Redesigning a minibinder against an NYN domain-containing protein

The target was an NYN domain-containing protein from Flavonifractor plautii.

Target sequence: MAKVYIIWDNSNIHYGGLNQVFPIKEPGQQKELYRTHFLNLLNLVAGNREIGQVYFVGSTPPETDSIWAYLRSVGIDPETIPRSTTGGENNTTDYLLQNHLLRLGYLPEKGTIALLSGDGAGIYRNEGFFADLKKLHNVGWNIEVYAWDETCHRGMKEFAEQNWNFTNLTDSYYHITFLQGVRAAI

Starting binder sequence: QRERFTASELFKLFLAITRRRIDDDDELERFLARFRKIARETDLDGASARALRRLVRQFAEDLARRRR

Predicted structure:
């Protein structure tokens, strides 16, 4: 059974929604109340598929979020890929992420890699994260990109539409966000 | 006398080896054992050390599954 491996650039998705989608969808509402509904977003991305792993890049859901209990219940202990706290080291996060990505290429069964990010810098470079994603696709992995249409890098969106799969998160805005104390996720 | 590697350098080294897609399981196992030793002896910050050990463990588990 093919599994889905989720690479979750949480700051990109959270702040993309907060800064570029929220003002359009909920004009006049208080920015401080905006929250990502992590469990609904996870379920939107995974669907009926078994989750192979979740990789939170940089920021993570609050420790009290229900997503953690859910992931434990399905046997997943997510990876957290930290932003470096040591001065002068810009590349640690990138190299660690690429190591996790290429480790998937050693698995006996191919699956789907779902990227939750609108950051497409490097989509056409000959090396780096996207080059490694393309290598995995070339050997039979499915690649899916989930991002806000409003903030997604145009080149990456076009590339994903033509070669991979692109899902616009904006279509699910009210389901995957809420305003604390004001609007529940629908 | 310990070698002085930064976290970035260790992750880059591991990435370079992973990219070669080592087909020889014995060679890959020897690489992982050597890499664990280097990582243990390197003075990494706590988060980087945990991330690296977790990555290496996962890779070793994948290798063990493949050999069965």
């Amino acid at each position: 059974m093919a599994k889905v491996y989720i690479i979750w650039d949480n700051s990109n998705i959270h702040y993309g929604g907060l800064n570029q989608v929220f003002p359009i969808k909920e004009p006049g509402q208080q920015k401080e109340l905006y929250r990502t509904h992590f469990l609904n977003l996870l379920n939107l991305v995974a669907g009926n598929r078994e989750i192979g792993q979740v990789y939170f890049v940089g920021s993570t859901p609050p420790e009290t979020d229900s997503i953690w209990a859910y992931l434990r219940s399905v046997g997943i202990d997510p990876e957290t890929i930290p932003r470096s706290t040591t001065g002068g080291e810009n590349n640690t996060t990138d190299y660690l992420l690429q190591n996790h990505l290429l480790r998937l290429g050693y698995l006996p069964e191919k699956g789907t890699i779902a990227l939750l990010s609108g950051d497409g810098a490097g989509i056409y470079r000959n090396e780096g994260f996207f080059a490694d994603l393309k290598k995995l696709h070339n050997v039979g992995w499915n690649i899916e990109v989930y991002a806000w249409d409003e903030t997604c890098h145009r080149g990456m969106k076009e590339f994903a539409e033509q070669n991979w799969n692109f899902t616009n998160l904006t279509d699910s805005y009210y389901h995957i966000t809420f305003l604390q104390g004001v609007r529940a996720a629908i | 006398q310990r070698e002085r590697f930064t976290a970035s350098e260790l992750f880059k080294l591991f990435l370079a080896i992973t990219r070669r897609r080592i087909d020889d399981d014995d060679e890959l196992e020897r690489f992982l054992a050597r890499f664990r030793k280097i990582a243990r002896e390197t003075d990494l910050d706590g988060a980087s050390a945990r991330a690296l050990r977790r990555l290496v463990r996962q890779f070793a588990e994948d290798l063990a599954r493949r050999r069965r």

All structures and binding outcomes described here were computed, and none was measured.

Round 1 made the replacements S8A+Q58E in the starting binder, and predicted affinity fell. Binder S8, in helix 1, had hydrogen-bonded to the backbone of target T92, while binder Q58, in helix 3, had hydrogen-bonded to target E79 and rested against R103. The variant could not be placed reliably, so neither replacement could be singled out, and the starting design remained the current lead.

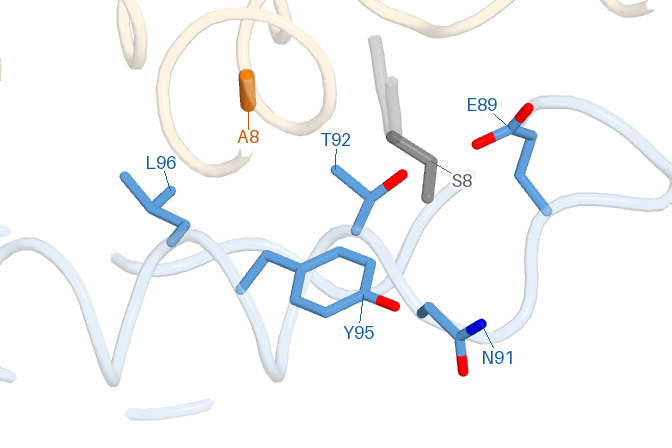
S8A laid onto the earlier pose, with the old side chain gray, the new one orange, and target E89, N91, T92, Y95 and L96 blue. Throughout, dashed lines are the polar contacts of just the one model drawn; only those that persist from model to model count as bonds in the text.

In round 2, R19D alone came out behind in the prediction. The arginine in helix 1 had formed a salt bridge with target D132, whereas the variant had no dependable binding pose. A short, negative side chain probably traded attraction to that acid for repulsion. R19 stayed.

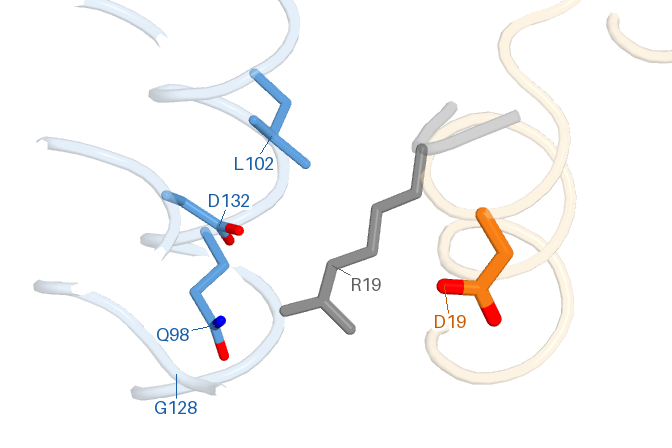
R19D laid onto the earlier pose, near target Q98, L102 and D132.

Round 3 tried S8A+A51S+Q58E, which was expected to hurt and was discarded. Besides altering the two hydrogen-bonding residues of round 1, it changed binder A51, in helix 3, which had only grazed target L96. The modelled complex was too uncertain to show what the serine did.

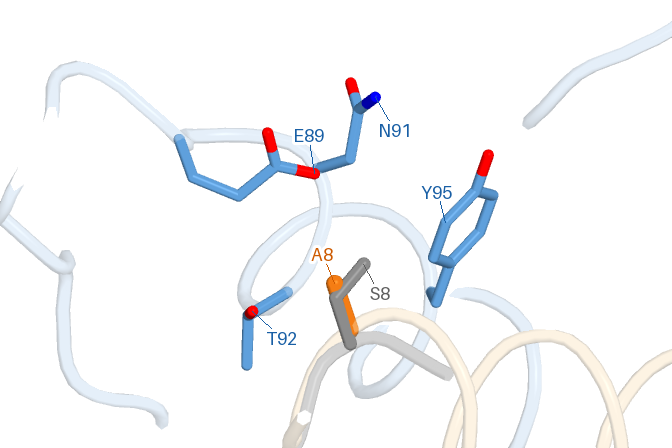
S8A beside target E89, N91, T92 and Y95.

With F14L in round 4, predicted affinity rose. Leucine lay against target N99 from helix 1, as phenylalanine had, and the hydrogen bonds from binder S8 to target T92 and from binder Q58 to target E79 disappeared. These contacts did not explain the gain. The variant became the current lead.

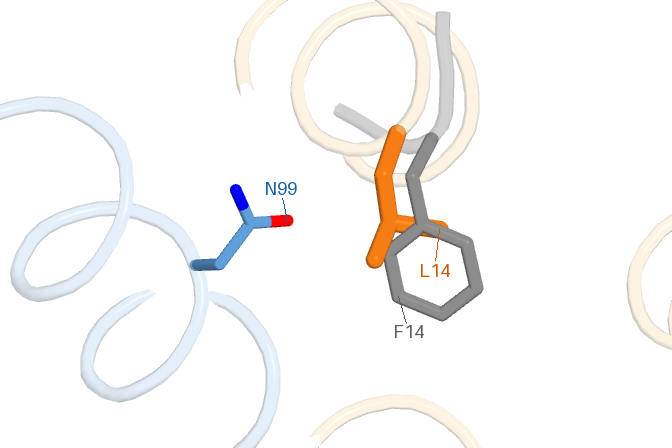
F14L beside target N99.

Round 5 added S8A+A47G+Q58E and came out far ahead in the prediction. Binder A8 settled against target T92 and Y95, which serine had only brushed. Binder E58 kept glutamine's contact with target R103 and added a salt bridge and a backbone hydrogen bond to it. In helix 3, binder A47 had leaned on target P82, while glycine merely skimmed target T80 and I81. Binder D45 now met target P82 and binder R54 reached target Y55, although binder R66 left target Y106.

Because S8A+Q58E had fared worse before, its effect apparently depended on G47, L14 or both. Removing the methyl group at position 47 may have let helix 3 sit differently. All three replacements joined the current lead.

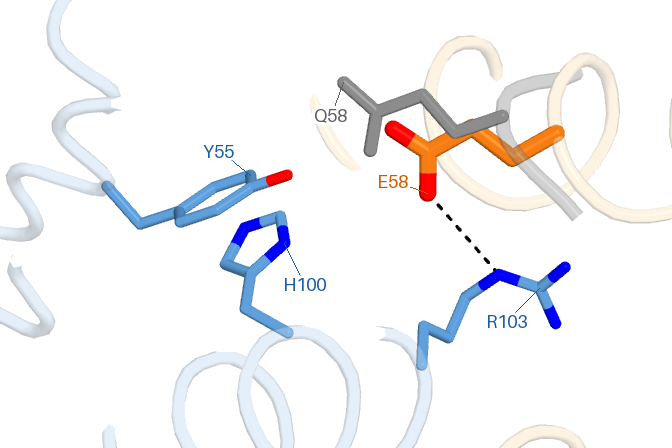
Q58E with target Y55, H100 and R103.

In round 6, R21I+L28A+A51S made predicted affinity fall sharply. Binder R21, in a loop, had hydrogen-bonded to the backbone of target G105 and touched Y106. Binder A51 had fitted against target E79 and L96, while binder L28, in helix 2, had no lasting target contact. Isoleucine's inability to form a side-chain hydrogen bond may have mattered, but no trustworthy pose emerged, and the set was dropped.

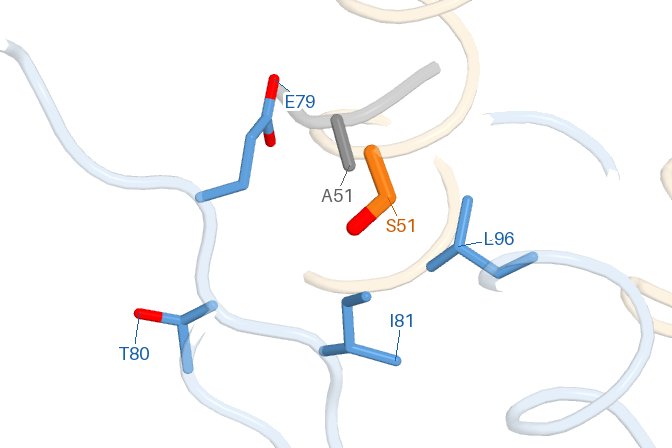
A51S among target E79, T80, I81 and L96.

The replacements of round 7, G46P+F59Y+A60S, all in helix 3, were expected to help. Binder F59 had contacted target R103, and tyrosine reached target Y106 as well. Binder E58 gained packing and a hydrogen bond with target Y55 while losing its backbone hydrogen bond to target R103. Binder positions 46 and 60 made no steady target contact before or after. The broader aromatic contact could have contributed, as could proline, which often suits the start of a helix. All three were carried forward.

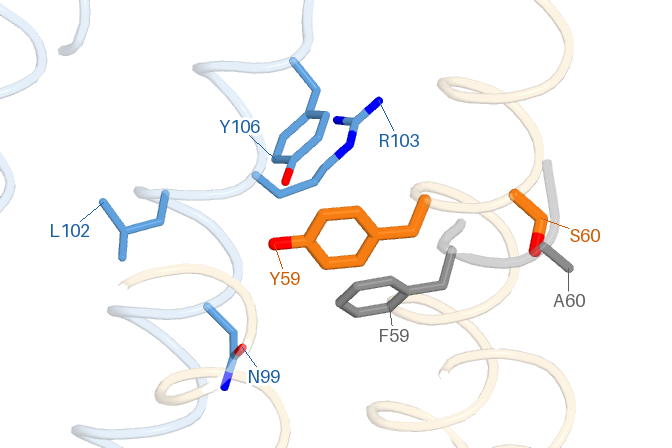
F59Y+A60S with target N99, L102, R103 and Y106.

Round 8 tested K12L+R19Y+A51V, which came out far behind in the prediction and was not kept. Binder K12 had lain along target Y95, and binder R19 had hydrogen-bonded to target Q98, touched L102 and paired with D132. Tyrosine could not supply that charge, and a branched valine may have crowded target E79 and L96 where alanine had fitted. Without a reliable pose, both explanations remained tentative.

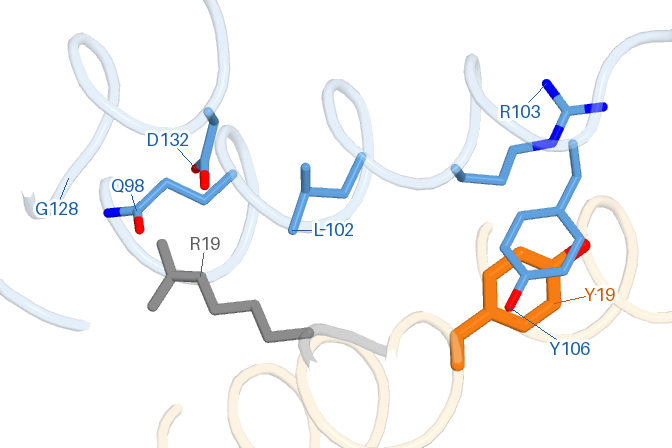
R19Y laid onto the earlier pose, with target Q98, L102, R103, Y106 and D132.

Predicted affinity fell with K12R+G47E+E58M in round 9. Binder R12 preserved the contact with target Y95, and binder E47, like glycine, only brushed the target. Binder M58 still rested against target Y55 and R103 but lacked glutamate's charge and its hydrogen bond to Y55, suggesting that packing alone was a poorer match there. Binder L14 and R65 also lost contact with target N99 and P108, respectively. The current lead was unchanged.

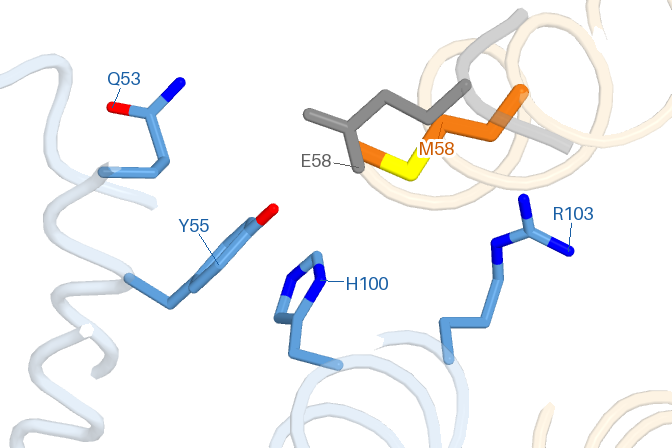
E58M with target Q53, Y55, H100 and R103.

Round 10 introduced F35V+A51S, and predicted affinity rose. Binder S51 kept alanine's contact with target L96 and turned simple packing against target E79 into a hydrogen bond. Binder T18 gained contact with target Y106, and binder R54 with target E79 and H100. In exchange, target N99 lost its contact with binder L14 and its backbone hydrogen bond with binder L15, and binder E58 lost its hydrogen bond to target Y55.

A small hydroxyl plausibly suited the neighbouring carboxylate. However, A51S had also appeared in two losing sets, and F35V, in helix 2 with no steady target contact, could have acted through the binder's own packing. Both entered the current lead.

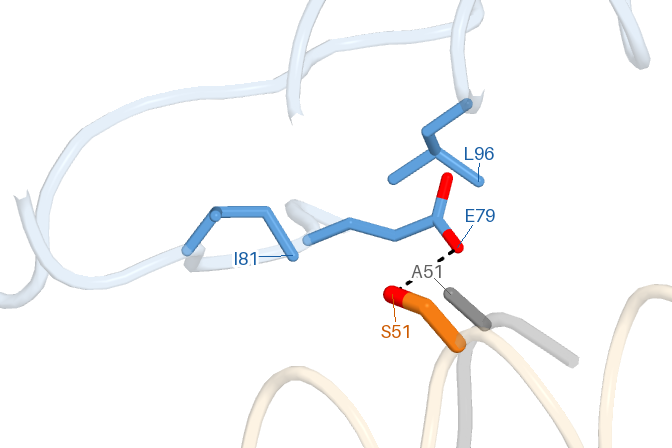
A51S beside target E79, I81 and L96.

In round 11, R19D+D62A was expected to hurt badly. By now binder R19 formed salt bridges with both target E127 and D132, while binder D62, in helix 3, paired with target R103 and touched Y106. Removing complementary charges from two helices at once probably explained why no convincing complex was found. The pair was rejected.

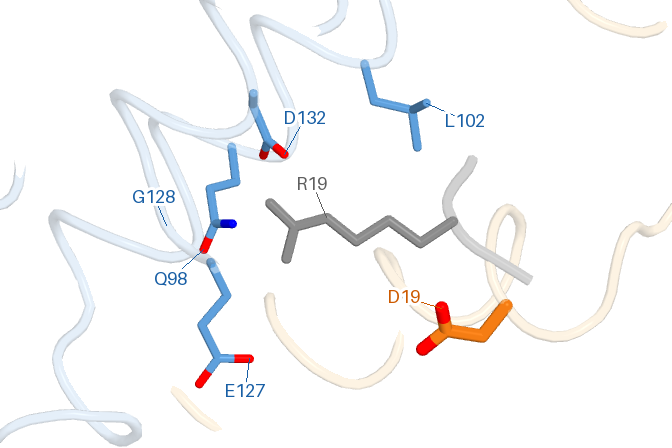
R19D with target Q98, L102, E127 and D132.

R54K+E58D+D62K, in round 12, sent predicted affinity steeply down. Binder R54 had formed a salt bridge with target E79 while lying against Y55 and H100, and binder E58 and D62 had both paired with target R103. The variant's placement was uncertain. K62 may have repelled that arginine, and K54 and D58 kept their charges but perhaps lacked the necessary shape or reach. None was retained.

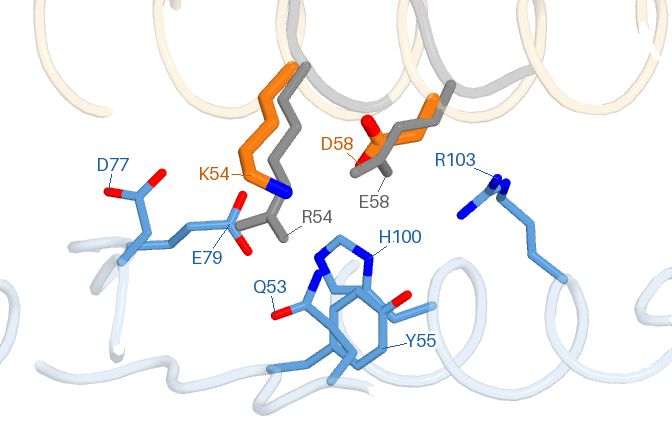
R54K+E58D laid onto the earlier pose, with target Y55, D77, E79, H100 and R103.

Round 13 combined T18I+L28A+K37R and finished far behind the current lead in the prediction. Only binder T18 had steadily touched the target, at L102 and Y106; the other two positions lay in helix 2. The larger isoleucine may have fitted poorly, or losing leucine may have loosened the binder's fold. No dependable pose distinguished these possibilities, and the set was dropped.

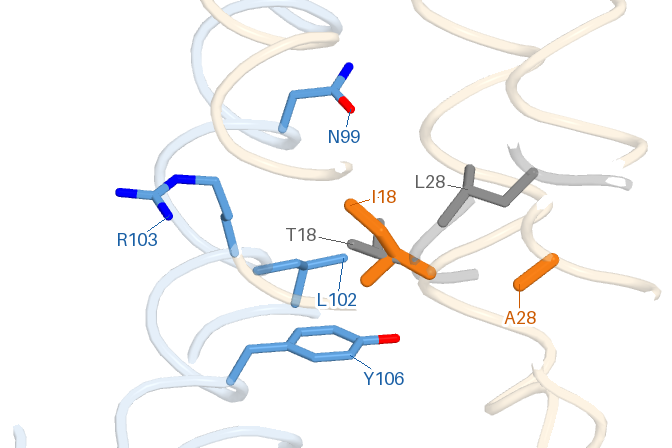
T18I+L28A with target N99, L102, R103 and Y106.

For R19D+R20A+T42N in round 14, predicted affinity fell a long way. Neither binder R20, in helix 1, nor binder T42, in a loop, had held a steady target contact. Although the variant could not be positioned with confidence, round 2 suggested the likeliest cause: an aspartate at position 19 facing the acidic target E127 and D132. The current lead stood.

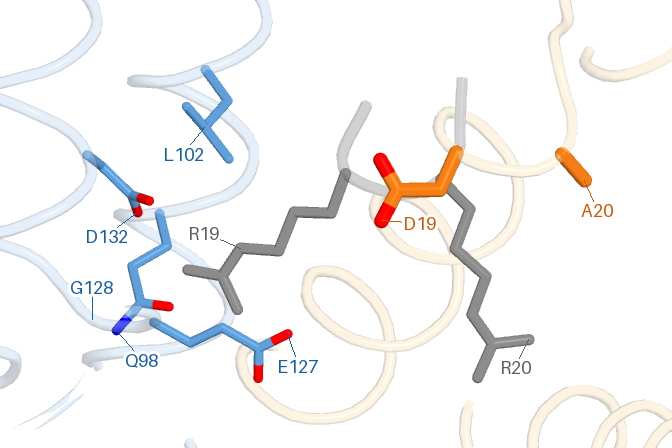
R19D+R20A laid onto the earlier pose, near target Q98, L102, E127 and D132.

Round 15 made A8H+F11M+I17L in helix 1, a set expected to hurt greatly. Binder H8 kept alanine's contacts, reached target N91 and hydrogen-bonded to T92. Binder F11, however, had spanned target I81, T92, Y95 and L96, and methionine retained only L96 and the backbone hydrogen bond with target N99. Binder L17 lost isoleucine's faint touch on target Y106.

Elsewhere, binder L14, L28 and R66 regained target contacts, while binder T18 left target Y106 and binder E58 lost its backbone hydrogen bond to target R103. The added contacts apparently could not offset the losses, most plausibly that of the aromatic ring. The variant was discarded.

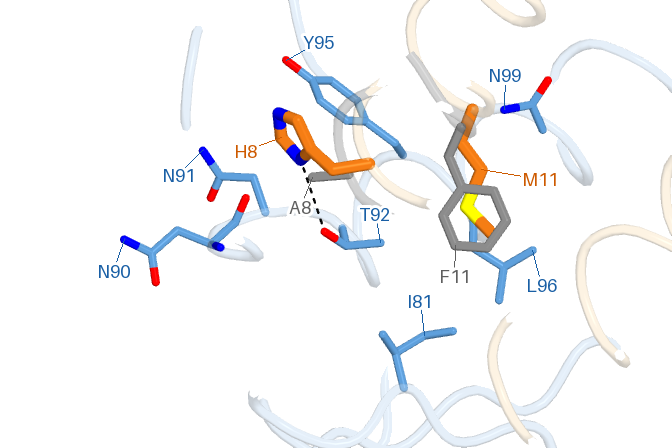
A8H+F11M with target I81, N91, T92, Y95, L96 and N99.

In round 16, A8S+R19A+D62G came out far behind in the prediction and was set aside. It altered the alanine lying against target T92 and Y95 and removed side chains that had formed salt bridges with target E127, D132 and R103. Glycine may also have destabilized helix 3, though no reliable complex was available to separate these effects.

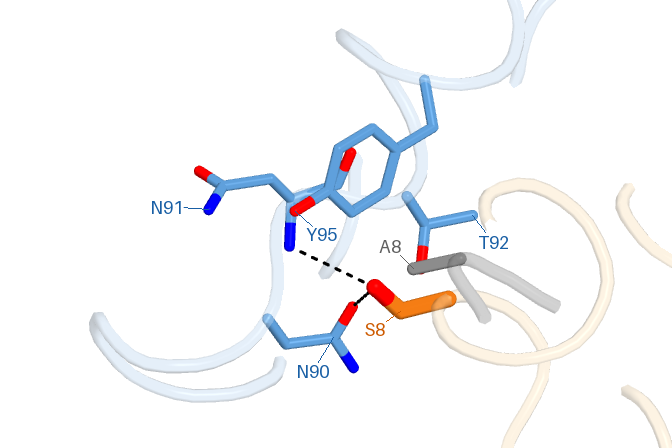
A8S beside target N90, N91, T92 and Y95.

Round 17 tried T18I+R65A, and predicted affinity dropped sharply. Binder R65 had sat close to the like-charged target R103, so its removal might have seemed useful, yet the variant had no credible pose and was not kept. As in round 13, isoleucine had replaced the threonine nestled against target L102 and Y106. That recurrence cast suspicion on T18I, although it was never tested alone.

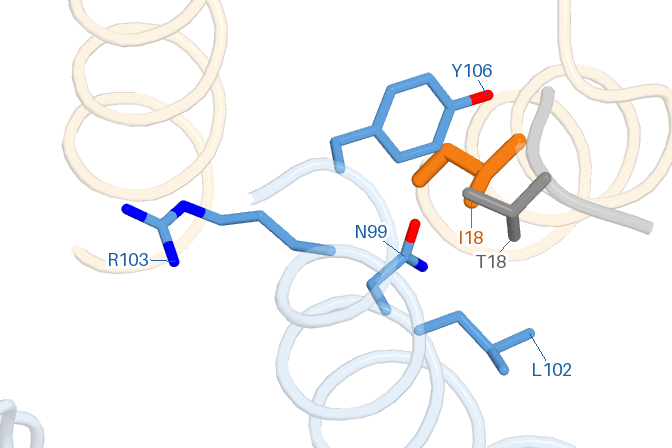
T18I with target N99, L102, R103 and Y106.

The best design overall was the lead from round 10, carrying S8A+F14L+F35V+G46P+A47G+A51S+Q58E+F59Y+A60S. It came out far ahead of the starting binder in the prediction, with a confidently modelled interface.

Final binder sequence: QRERFTAAELFKLLLAITRRRIDDDDELERFLARVRKIARETDLDPGSARSLRRLVREYSEDLARRRR

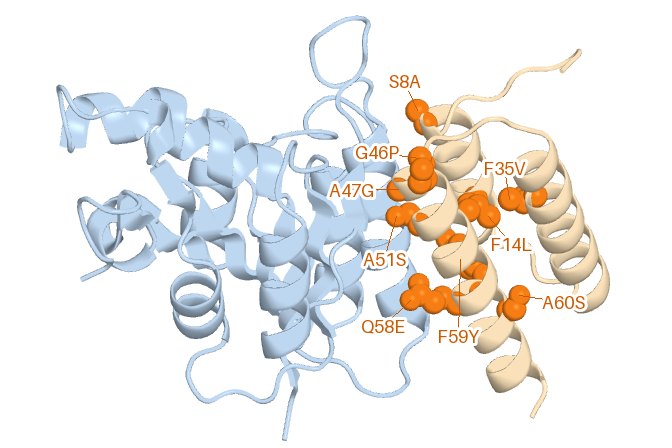
The whole final complex, with the target pale blue, the binder pale orange and the side chains that differ from the start as orange spheres.

The predictions favored a binder that engaged this target through helices 1 and 3. On helix 1, the preferred arrangement put a small A8 against target T92 and Y95 and an aromatic F11 across target I81, T92, Y95 and L96. Binder K12 and L15 also covered target Y95, and a compact T18 met target L102 and Y106. The clearest preference was for a long, positive R19 facing target E127 and D132, since every variant that replaced it fell behind.

On helix 3, the predictions favored binder S51 and R54 as hydrogen-bond and charge partners for target E79, and acidic E58 and D62 around target R103. Binder R50 paired with target D77, binder L55 supplied nonpolar packing against target L96, N99 and H100, and binder Y59 lay against target R103 and Y106 while hydrogen-bonding to N99. Binder L14 was the only replacement shown to raise predicted affinity by itself; G47 and the others did so in combinations. The predictions argued against an acid at binder position 19 and, on the less certain evidence of combined replacements, against losing the ring at 11, enlarging the side chain at 18, or removing the negative charges at 58 and 62.